# Fitting an antibody Fv to a glutaredoxin domain-containing protein

A surface that mixes lysines with aromatic rings poses a chemical problem: a binder must cover the rings without burying charges that have no partner. The site on this target, a glutaredoxin domain-containing protein from Bacillaceae, presented that mixture along a helix and a neighbouring loop.

Target sequence: MKITVYINPACNPCKALKHWLWKNNVEFIEKDVINDESAAQELRNLNVNFTPYTVIETADVKHEVSGTDIKKISEILSLDETVKGL

Starting Fv: VH: EVQLVESGGGLVQPGGSLRLSCAASGFWFSFFYYNWVRQAPGKGLEWVGEIYSKIGGYTTHYAESVKGRFTISRDDSKNSLYLQMNSLKTEDTAVYYCAREALKFVSESDEEDRTAPWGQGTTVTVSS VL: DIVMTQTPLSLSVTPGQPASISCKSSQSLLSKTGITGLNWVLQKPGQSPQRLIYEASKRDSGVPDRFSGSGSGTDFTLKISRVEAEDVGVYYCMQDFKPWTFGQGTKLEIK

Backbone model:
């Protein structure tokens, strides 16, 4: 499973999402669309012009999550209180 | 500057209730997570619970010793954190601190977001 | 819960001499993103706690460089290279990777 988060470093919702992912021990690749033109082009190819934007790639399915929808991310990743409490 | 100030401590009988407040100033309150920590007389620090920001879904977690009796809430419009304590026991006697959770993954220009300020504490005494 | 175990629980040190405090966690504090959720907190007499070290080895602003943190995974150490009178208090290791847990504390006194 590969998780990519497209961010703007000045974006407070982006900082909040990264902190939440850390609290849930979620490994992710951060891509800075302001300072990395390759990352910016990837986001444009997805037809997205806002951050944060999360792409979750499993063996079979690609999920895309807009903004700070941590409920949707939790559902896709099957996060629960027992697993977080480790 | 960045400040957290607890209030609402006092003397209360076993079985009683008390509501603690933590007033914040000098930073963007709504952005952060908060923790309550207590310290019984002559004892060490004990985590009580936490509350996430709105973006984190206002998720709460509690120490087993207080679960079902204590409730953490926040009012982002008032820059305030609360601890509602019900069914108090003598073992709840402590100084109660609020603390801001430091952010991870912030740049050098956001150094203040990495800090972990604590309030001065407010004393709760549960006694007959 | 992640159990944090400190040793020793009490230190008495001659001024100018070094001090060392050990902390062991029941689980690794290294996140999948490479951050170690280990902090050192000092409570001076009559004061509220204040953080000294975060991410195992990083000093907070204003913390003297005679304080150093080290360790990885489950084993951590706080060292004070030359203890001063202002260093007295109780030192706690504390993890913030999961819901917070604290070590028992180490009381540092001047001899």
């Amino acid at each position: 499973m590969k998780i990519t988060v497209y961010i703007n470093p000045a974006c407070n919702p982006c900082k909040a999402l990264k902190h939440w992912l850390w609290k849930n021990n979620v490994e992710f690749i951060e891509k800075d669309v302001i300072n990395d033109e390759s990352a910016a082009q990837e986001l444009r190819n997805l037809n997205v012009n806002f951050t944060p934007y999360t792409v979750i790639e499993t063996a079979d399915v690609k999920h895309e999550v807009s903004g700070t929808d941590i409920k949707k991310i939790s559902e896709i990743l099957s996060l629960d209180e027992t697993v977080k409490g480790l | 500057e960045v400040q957290l100030v607890e209030s609402g401590g006092g003397l209360v009988q076993p079985g009683g209730s008390l509501r603690l407040s933590c007033a914040a100033s000098g930073f963007w309150f709504s952005f952060f997570y908060y923790n309550w920590v207590r310290q019984a007389p002559g004892k060490g620090l004990e985590w009580v619970g936490e509350i996430y920001s709105k973006i984190g879904g206002y998720t709460t977690h509690y120490a087993e010793s207080v679960k079902g009796r204590f409730t953490i809430s926040r009012d982002d419009s008032k820059n305030s954190l609360y601890l509602q304590m019900n069914s108090l026991k003598t073992e709840d006697t402590a100084v109660y601190y609020c603390a801001r959770e430091a952010l991870k993954f912030v740049s050098e220009s956001d150094e203040e977001d990495r800090t972990a300020p604590w309030g001065q504490g407010t004393t709760v005494t549960v006694s007959s | 819960d992640i159990v944090m175990t400190q040793t020793p629980l009490s230190l008495s040190v001659t001024p100018g001499q070094p001090a060392s405090i050990s902390c062991k966690s029941s689980q690794s504090l290294l996140s999948k993103t490479g951050i170690t959720g280990l902090n050192w907190v000092l409570q001076k007499p009559g004061q509220s706690p204040q953080r000294l070290i975060y991410e195992a080895s990083k000093r907070d602003s204003g913390v003297p460089d005679r304080f150093s943190g080290s360790g990885s995974g489950t084993d951590f150490t706080l060292k004070i290279s030359r203890v001063e009178a202002e260093d007295v208090g109780v030192y706690y290791c504390m993890q913030d990777f999961k819901p917070w847990t604290f070590g028992q504390g180490t009381k540092l006194e001047i001899k």

All structures and binding outcomes here came from a structure prediction model, and none was measured experimentally. Binder residues carry HC (heavy chain) or LC (light chain), and residues without either label belong to the target. Numbering runs sequentially along each chain and follows no antibody scheme. Each design was built on and compared with the best so far, called the working design.

## 1. HC p.Tyr52Arg

HC Tyr52, in CDR-H2, rested against target Trp20 and Lys23. Replacing it with arginine was predicted to diminish binding. The Fv adopted a different pose, with the arginine hydrogen-bonded to the Lys23 backbone. A flexible cation was probably a poor substitute for a ring beside tryptophan and lysine.

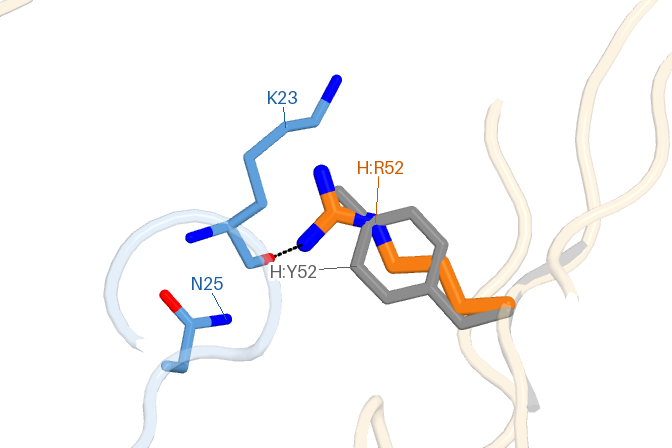
HC p.Tyr52Arg (old side chain gray, new orange) near target Lys23 and Asn25 (blue), with the old binder overlaid on the new pose. These views use one predicted model apiece and draw its polar contacts as dashes; the text goes by what most predictions agree on, which may be fewer bonds.

## 2. HC p.Phe105Tyr + LC p.Lys32Thr

HC Phe105, in CDR-H3, touched target Lys18, Trp22 and Phe28, while LC Lys32, in CDR-L1, lay against Asn25 and Glu27. The pair of mutations came out behind in the prediction. In a rearranged complex, the tyrosine met Pro13, Ala16 and Thr68, and the threonine found no lasting partner. Either mutation could have been responsible.

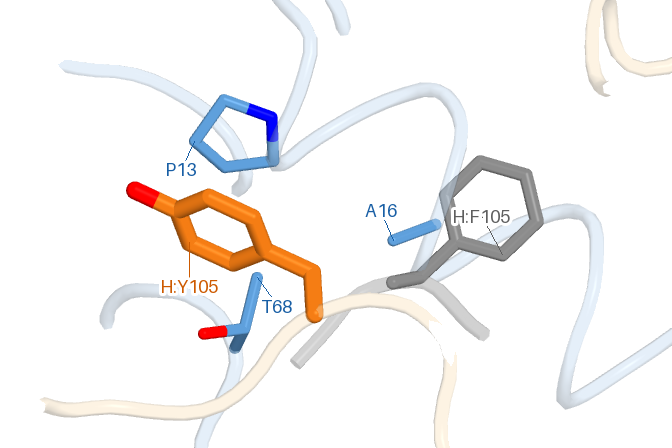
HC p.Phe105Tyr near target Pro13, Ala16 and Thr68, with the old binder overlaid on the new pose.

## 3. HC p.Ile55Leu

HC Ile55, in CDR-H2, contacted target Ala16 and Thr68. With leucine, predicted affinity was essentially unchanged, and isoleucine stayed. Leucine reached the same partners, suggesting that this patch accepted either branching pattern.

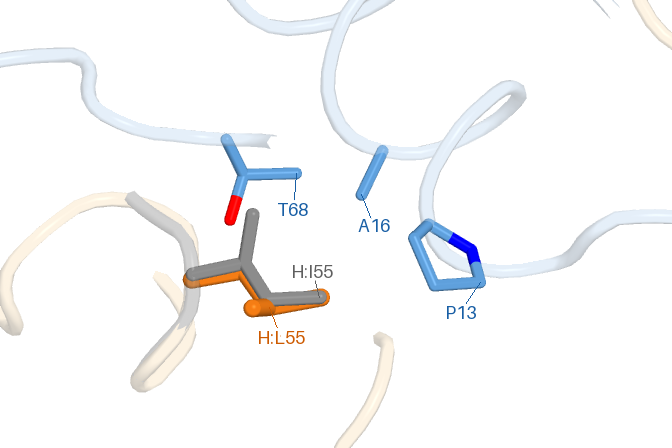
HC p.Ile55Leu beside target Pro13, Ala16 and Thr68.

## 4. LC p.Gln27Val + LC p.Ile35Phe

In CDR-L1, LC Gln27 grazed target Leu86 and LC Ile35 leaned on Trp22. The predicted effect of mutating both was negative. The pose changed, placing the phenylalanine against Lys15, Ala16 and His19 and leaving the valine without a persistent contact. The ring may have been too bulky beside Trp22, although it was not tested alone.

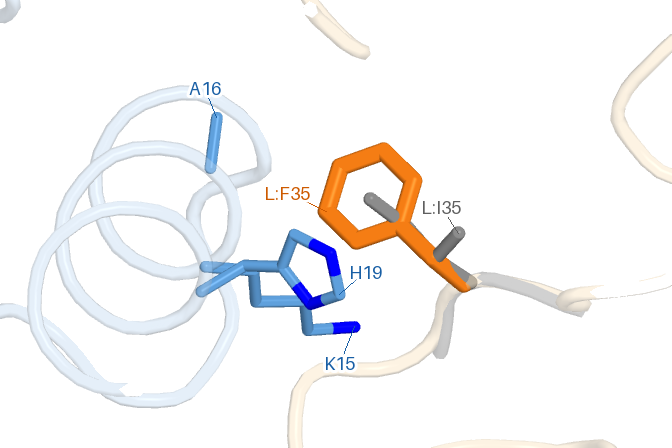
LC p.Ile35Phe near target Lys15, Ala16 and His19, with the old binder overlaid on the new pose.

## 5. HC p.Trp28Thr

HC Trp28, in CDR-H1, lay against target Asn12. Threonine came out level in the prediction and was not adopted. It only brushed Asn12, while HC Phe31 gained packing against Pro13, and HC Leu103 and HC Asp110 against Lys15. The large indole appeared dispensable.

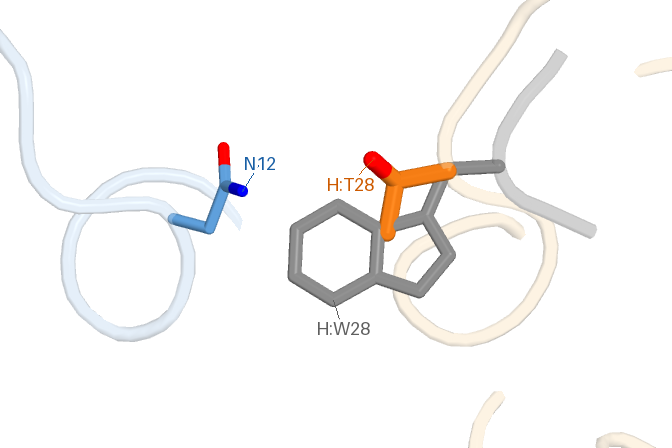
HC p.Trp28Thr beside target Asn12.

## 6. HC p.Tyr33Thr

HC Tyr33, in CDR-H1, sat against His19 and Lys23 on the target helix. Threonine was predicted to destabilize the complex. The Fv settled elsewhere, with the new side chain just reaching Asn24. Threonine was probably too short to cover the surface that the ring had spanned.

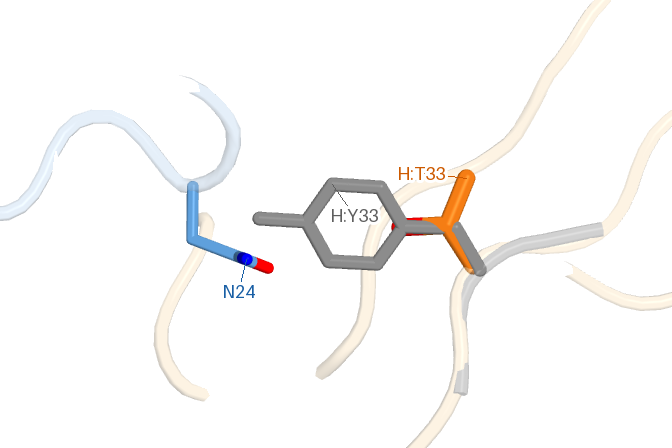
HC p.Tyr33Thr near target Asn24, with the old binder overlaid on the new pose.

## 7. HC p.Tyr33Ser

The same tyrosine, still against target His19 and Lys23 in the working design, next became serine. Predicted affinity was lower. Again the pose changed, leaving only a glancing contact with Asn24. Together, the two small replacements suggested that a hydroxyl could not stand in for the ring.

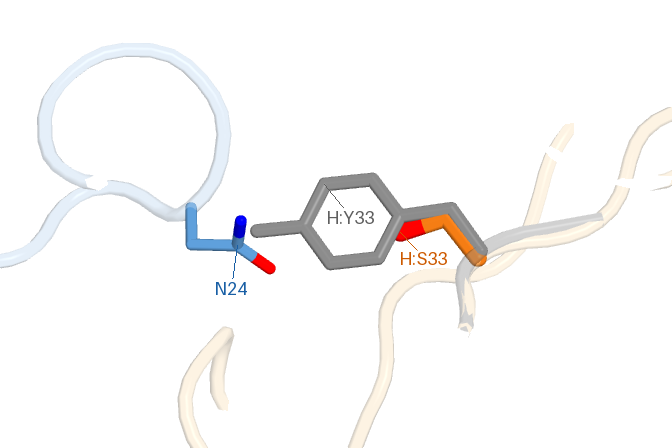
HC p.Tyr33Ser near target Asn24, with the old binder overlaid on the new pose.

## 8. HC p.Phe31Asn + HC p.Tyr52Arg

HC Phe31, in CDR-H1, covered target Asn12, Lys15 and Ala16, and HC Tyr52 met Trp20 and Lys23. This design came out far behind in the prediction. The Fv could not be placed reliably, so no new contacts could be read. Because the arginine alone had cost less, removing a second ring from the helix plausibly compounded the loss.

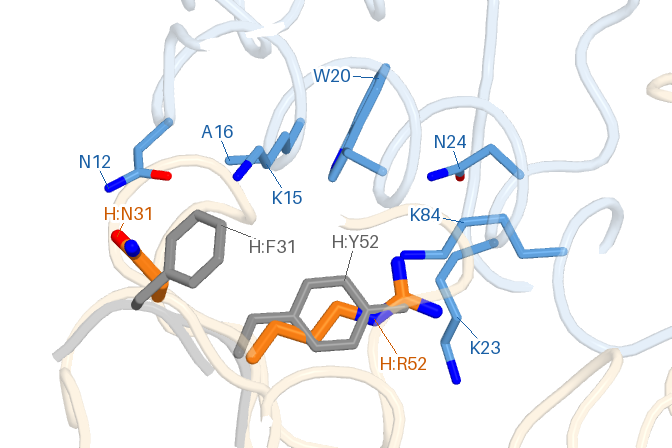
HC p.Phe31Asn + HC p.Tyr52Arg overlaid on the earlier pose, near target Asn12, Lys15, Ala16, Trp20 and Lys23.

## 9. LC p.Thr33Asn

LC Thr33, in CDR-L1, touched target Phe28. Asparagine was predicted to boost binding and entered the working design. It kept that contact and added hydrogen bonds to the backbone of Val26 and Phe28. Its amide, which can both donate and accept hydrogen bonds, likely suited the loop's exposed peptide groups.

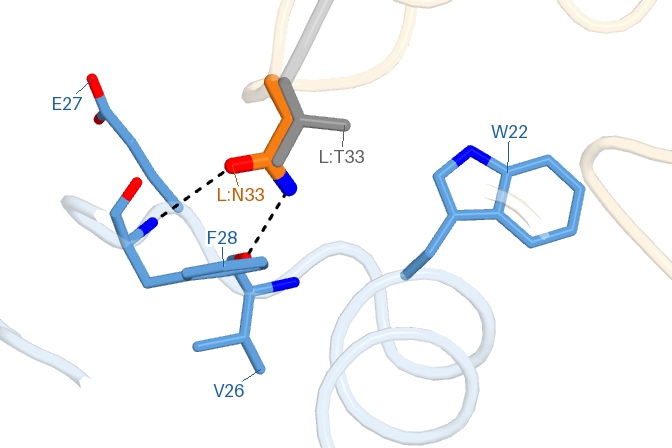
LC p.Thr33Asn beside target Trp22, Val26, Glu27 and Phe28.

## 10. LC p.Phe97Gly

LC Phe97, in CDR-L3, rested on target Asn25. The predicted effect of glycine was neutral, and phenylalanine stayed. Glycine only skimmed Trp22 and Lys23, while HC Trp28 regained contact with Asn12. A ring against polar Asn25 apparently contributed little.

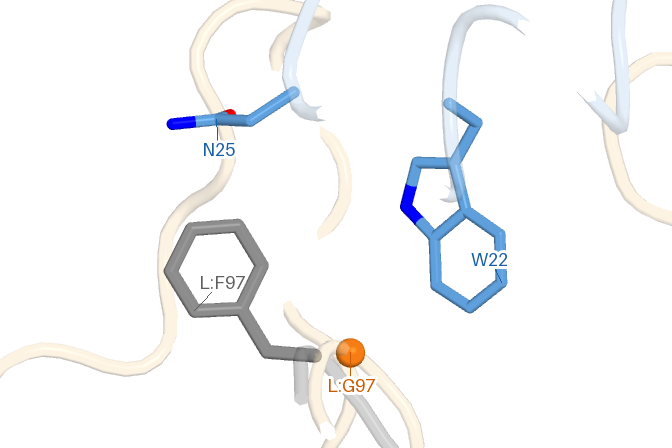
LC p.Phe97Gly beside target Trp22 and Asn25.

## 11. LC p.Asp96Trp

LC Asp96, also in CDR-L3, made marginal contact with target Trp22. Tryptophan here was predicted to diminish binding. The new ring did pack against Trp22, so the contacts did not explain the loss.

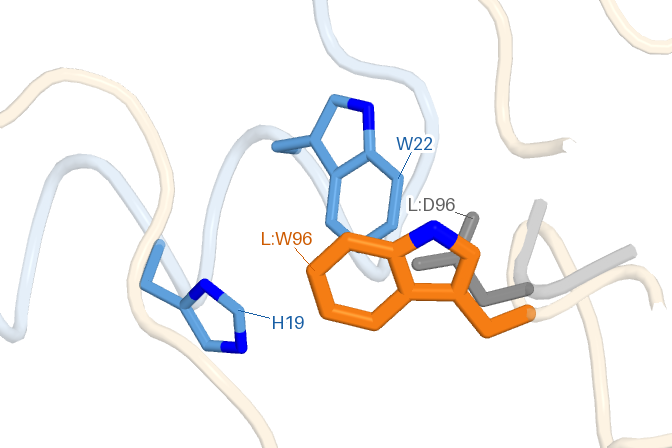
LC p.Asp96Trp beside target His19 and Trp22.

## 12. HC p.Phe105Leu

HC Phe105 lay among target Lys18, Trp22 and Phe28 and made a backbone hydrogen bond to Lys18. Predicted affinity was higher with leucine, which was carried forward. Leucine kept that bond and the Lys18 and Phe28 packing but released Trp22. HC Lys104 gained packing against His19 and HC Val106 against Lys15, while LC Asn33 lost its Phe28 contacts. The smaller side chain may have let CDR-H3 settle closer to the helix.

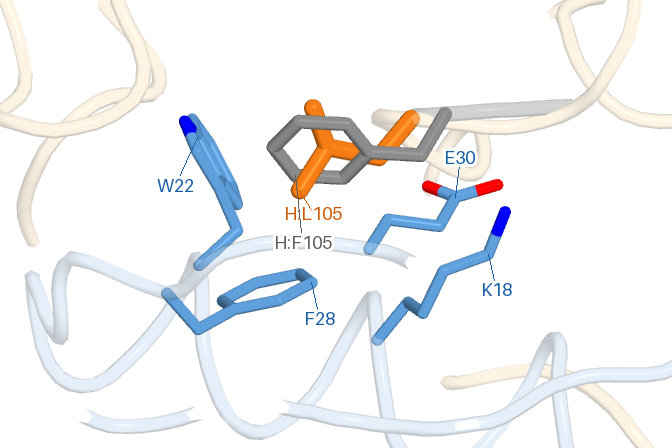
HC p.Phe105Leu beside target Lys18, Trp22, Phe28 and Glu30.

## 13. HC p.Tyr33Trp + HC p.Asp110Leu

HC Tyr33 contacted target His19 and Lys23, and HC Asp110, in CDR-H3, formed a salt bridge with Lys15. Together the mutations were predicted to destabilize the complex. Tryptophan additionally reached Trp20, but leucine merely grazed Pro9 and Lys15. The LC gained contacts with Trp22 and Lys23, yet Lys23 lost its salt bridge to HC Glu50 and its packing with HC Tyr52 and HC Glu101. Broken charge pairs probably outweighed the gains, though neither mutation was isolated.

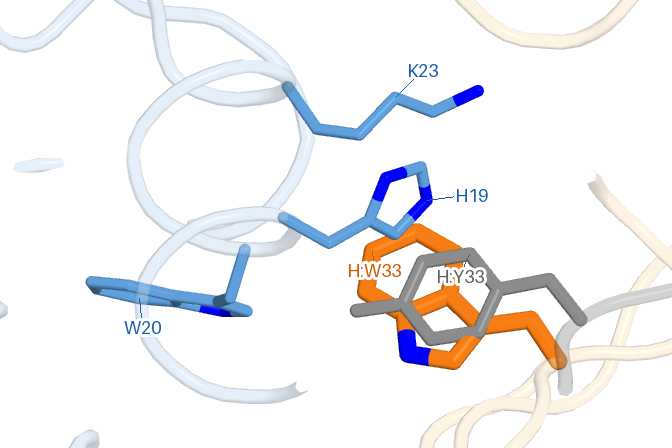
HC p.Tyr33Trp beside target His19, Trp20 and Lys23.

## 14. HC p.Trp28Ser + LC p.Pro99Leu

By now HC Trp28 had no consistent partner, while LC Pro99, in CDR-L3, touched the target's terminal Leu86. This combination came out ahead in the prediction and became the working design. Neither new residue held a steady contact. LC Asp96 gained packing against Trp22, and HC Glu101 lost packing against Lys23. These shifts offered no clear explanation, and neither mutation could be credited alone.

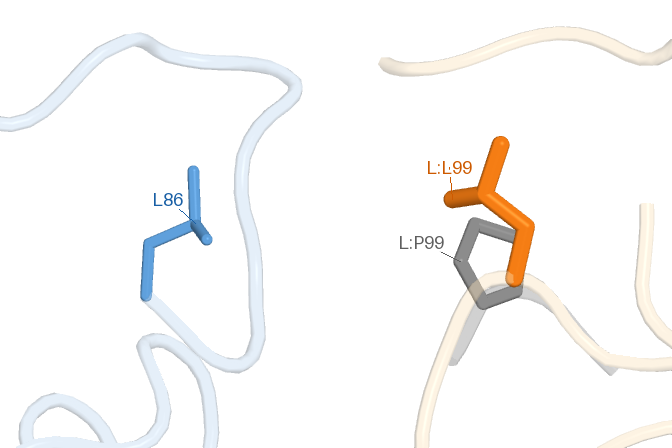
LC p.Pro99Leu near target Leu86.

## 15. LC p.Ser31Asp

LC Ser31, in CDR-L1, lightly touched target Trp22 and Asn25. With aspartate, predicted affinity was far lower, so serine stayed. Aspartate hydrogen-bonded to Trp22, but LC Asn33 and LC Asp96 lost their packing against that ring, as did HC Tyr52 against Trp20. Accommodating a charge here may have disturbed the fit around both tryptophans.

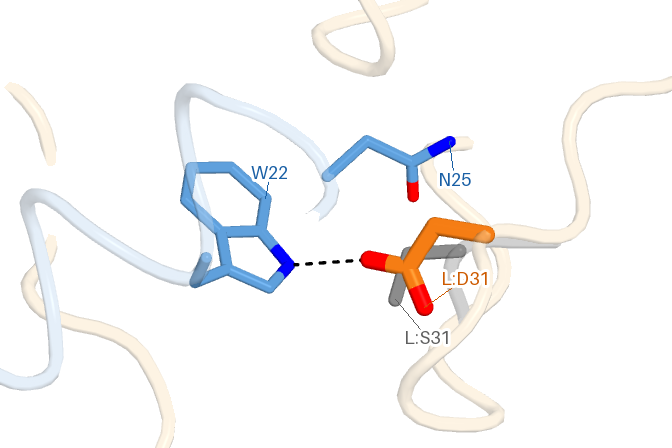
LC p.Ser31Asp beside target Trp22 and Asn25.

## What the target wanted from a binder

Design 14 was the best overall, carrying HC p.Trp28Ser + HC p.Phe105Leu + LC p.Thr33Asn + LC p.Pro99Leu. It came out far ahead of the start in the prediction, with a confidently modelled interface.

Final Fv: VH: EVQLVESGGGLVQPGGSLRLSCAASGFSFSFFYYNWVRQAPGKGLEWVGEIYSKIGGYTTHYAESVKGRFTISRDDSKNSLYLQMNSLKTEDTAVYYCAREALKLVSESDEEDRTAPWGQGTTVTVSS VL: DIVMTQTPLSLSVTPGQPASISCKSSQSLLSKNGITGLNWVLQKPGQSPQRLIYEASKRDSGVPDRFSGSGSGTDFTLKISRVEAEDVGVYYCMQDFKLWTFGQGTKLEIK

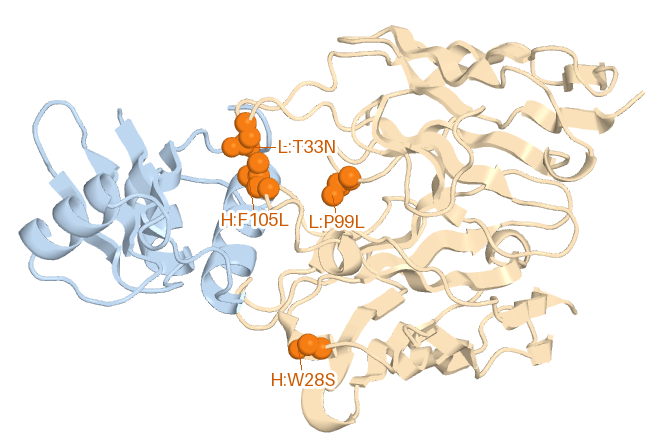
The final complex, with the target pale blue, the binder pale orange and the side chains that differ from the start as orange spheres.

Along the helix, the predictions favored tyrosines at HC 33 and HC 52 against target His19, Trp20 and Lys23, and probably phenylalanine at HC 31. The favored design also paired the lysines with acids: HC Glu50 and HC Glu101 with Lys23, and HC Asp110 and HC Asp113 with Lys15.

Around target Trp22 and the adjoining loop, the predictions favored modest side chains: leucine at HC 105, an asparagine at LC 33 to bond with the target backbone, a small neutral serine at LC 31 and, less certainly, isoleucine at LC 35. HC 28 and LC 97 tolerated smaller residues, and HC 55 accepted isoleucine or leucine.

The predictions argued against stripping rings from the helix, breaking its charge pairs, or adding bulk or a new charge beside Trp22, even when the mutation made a contact of its own.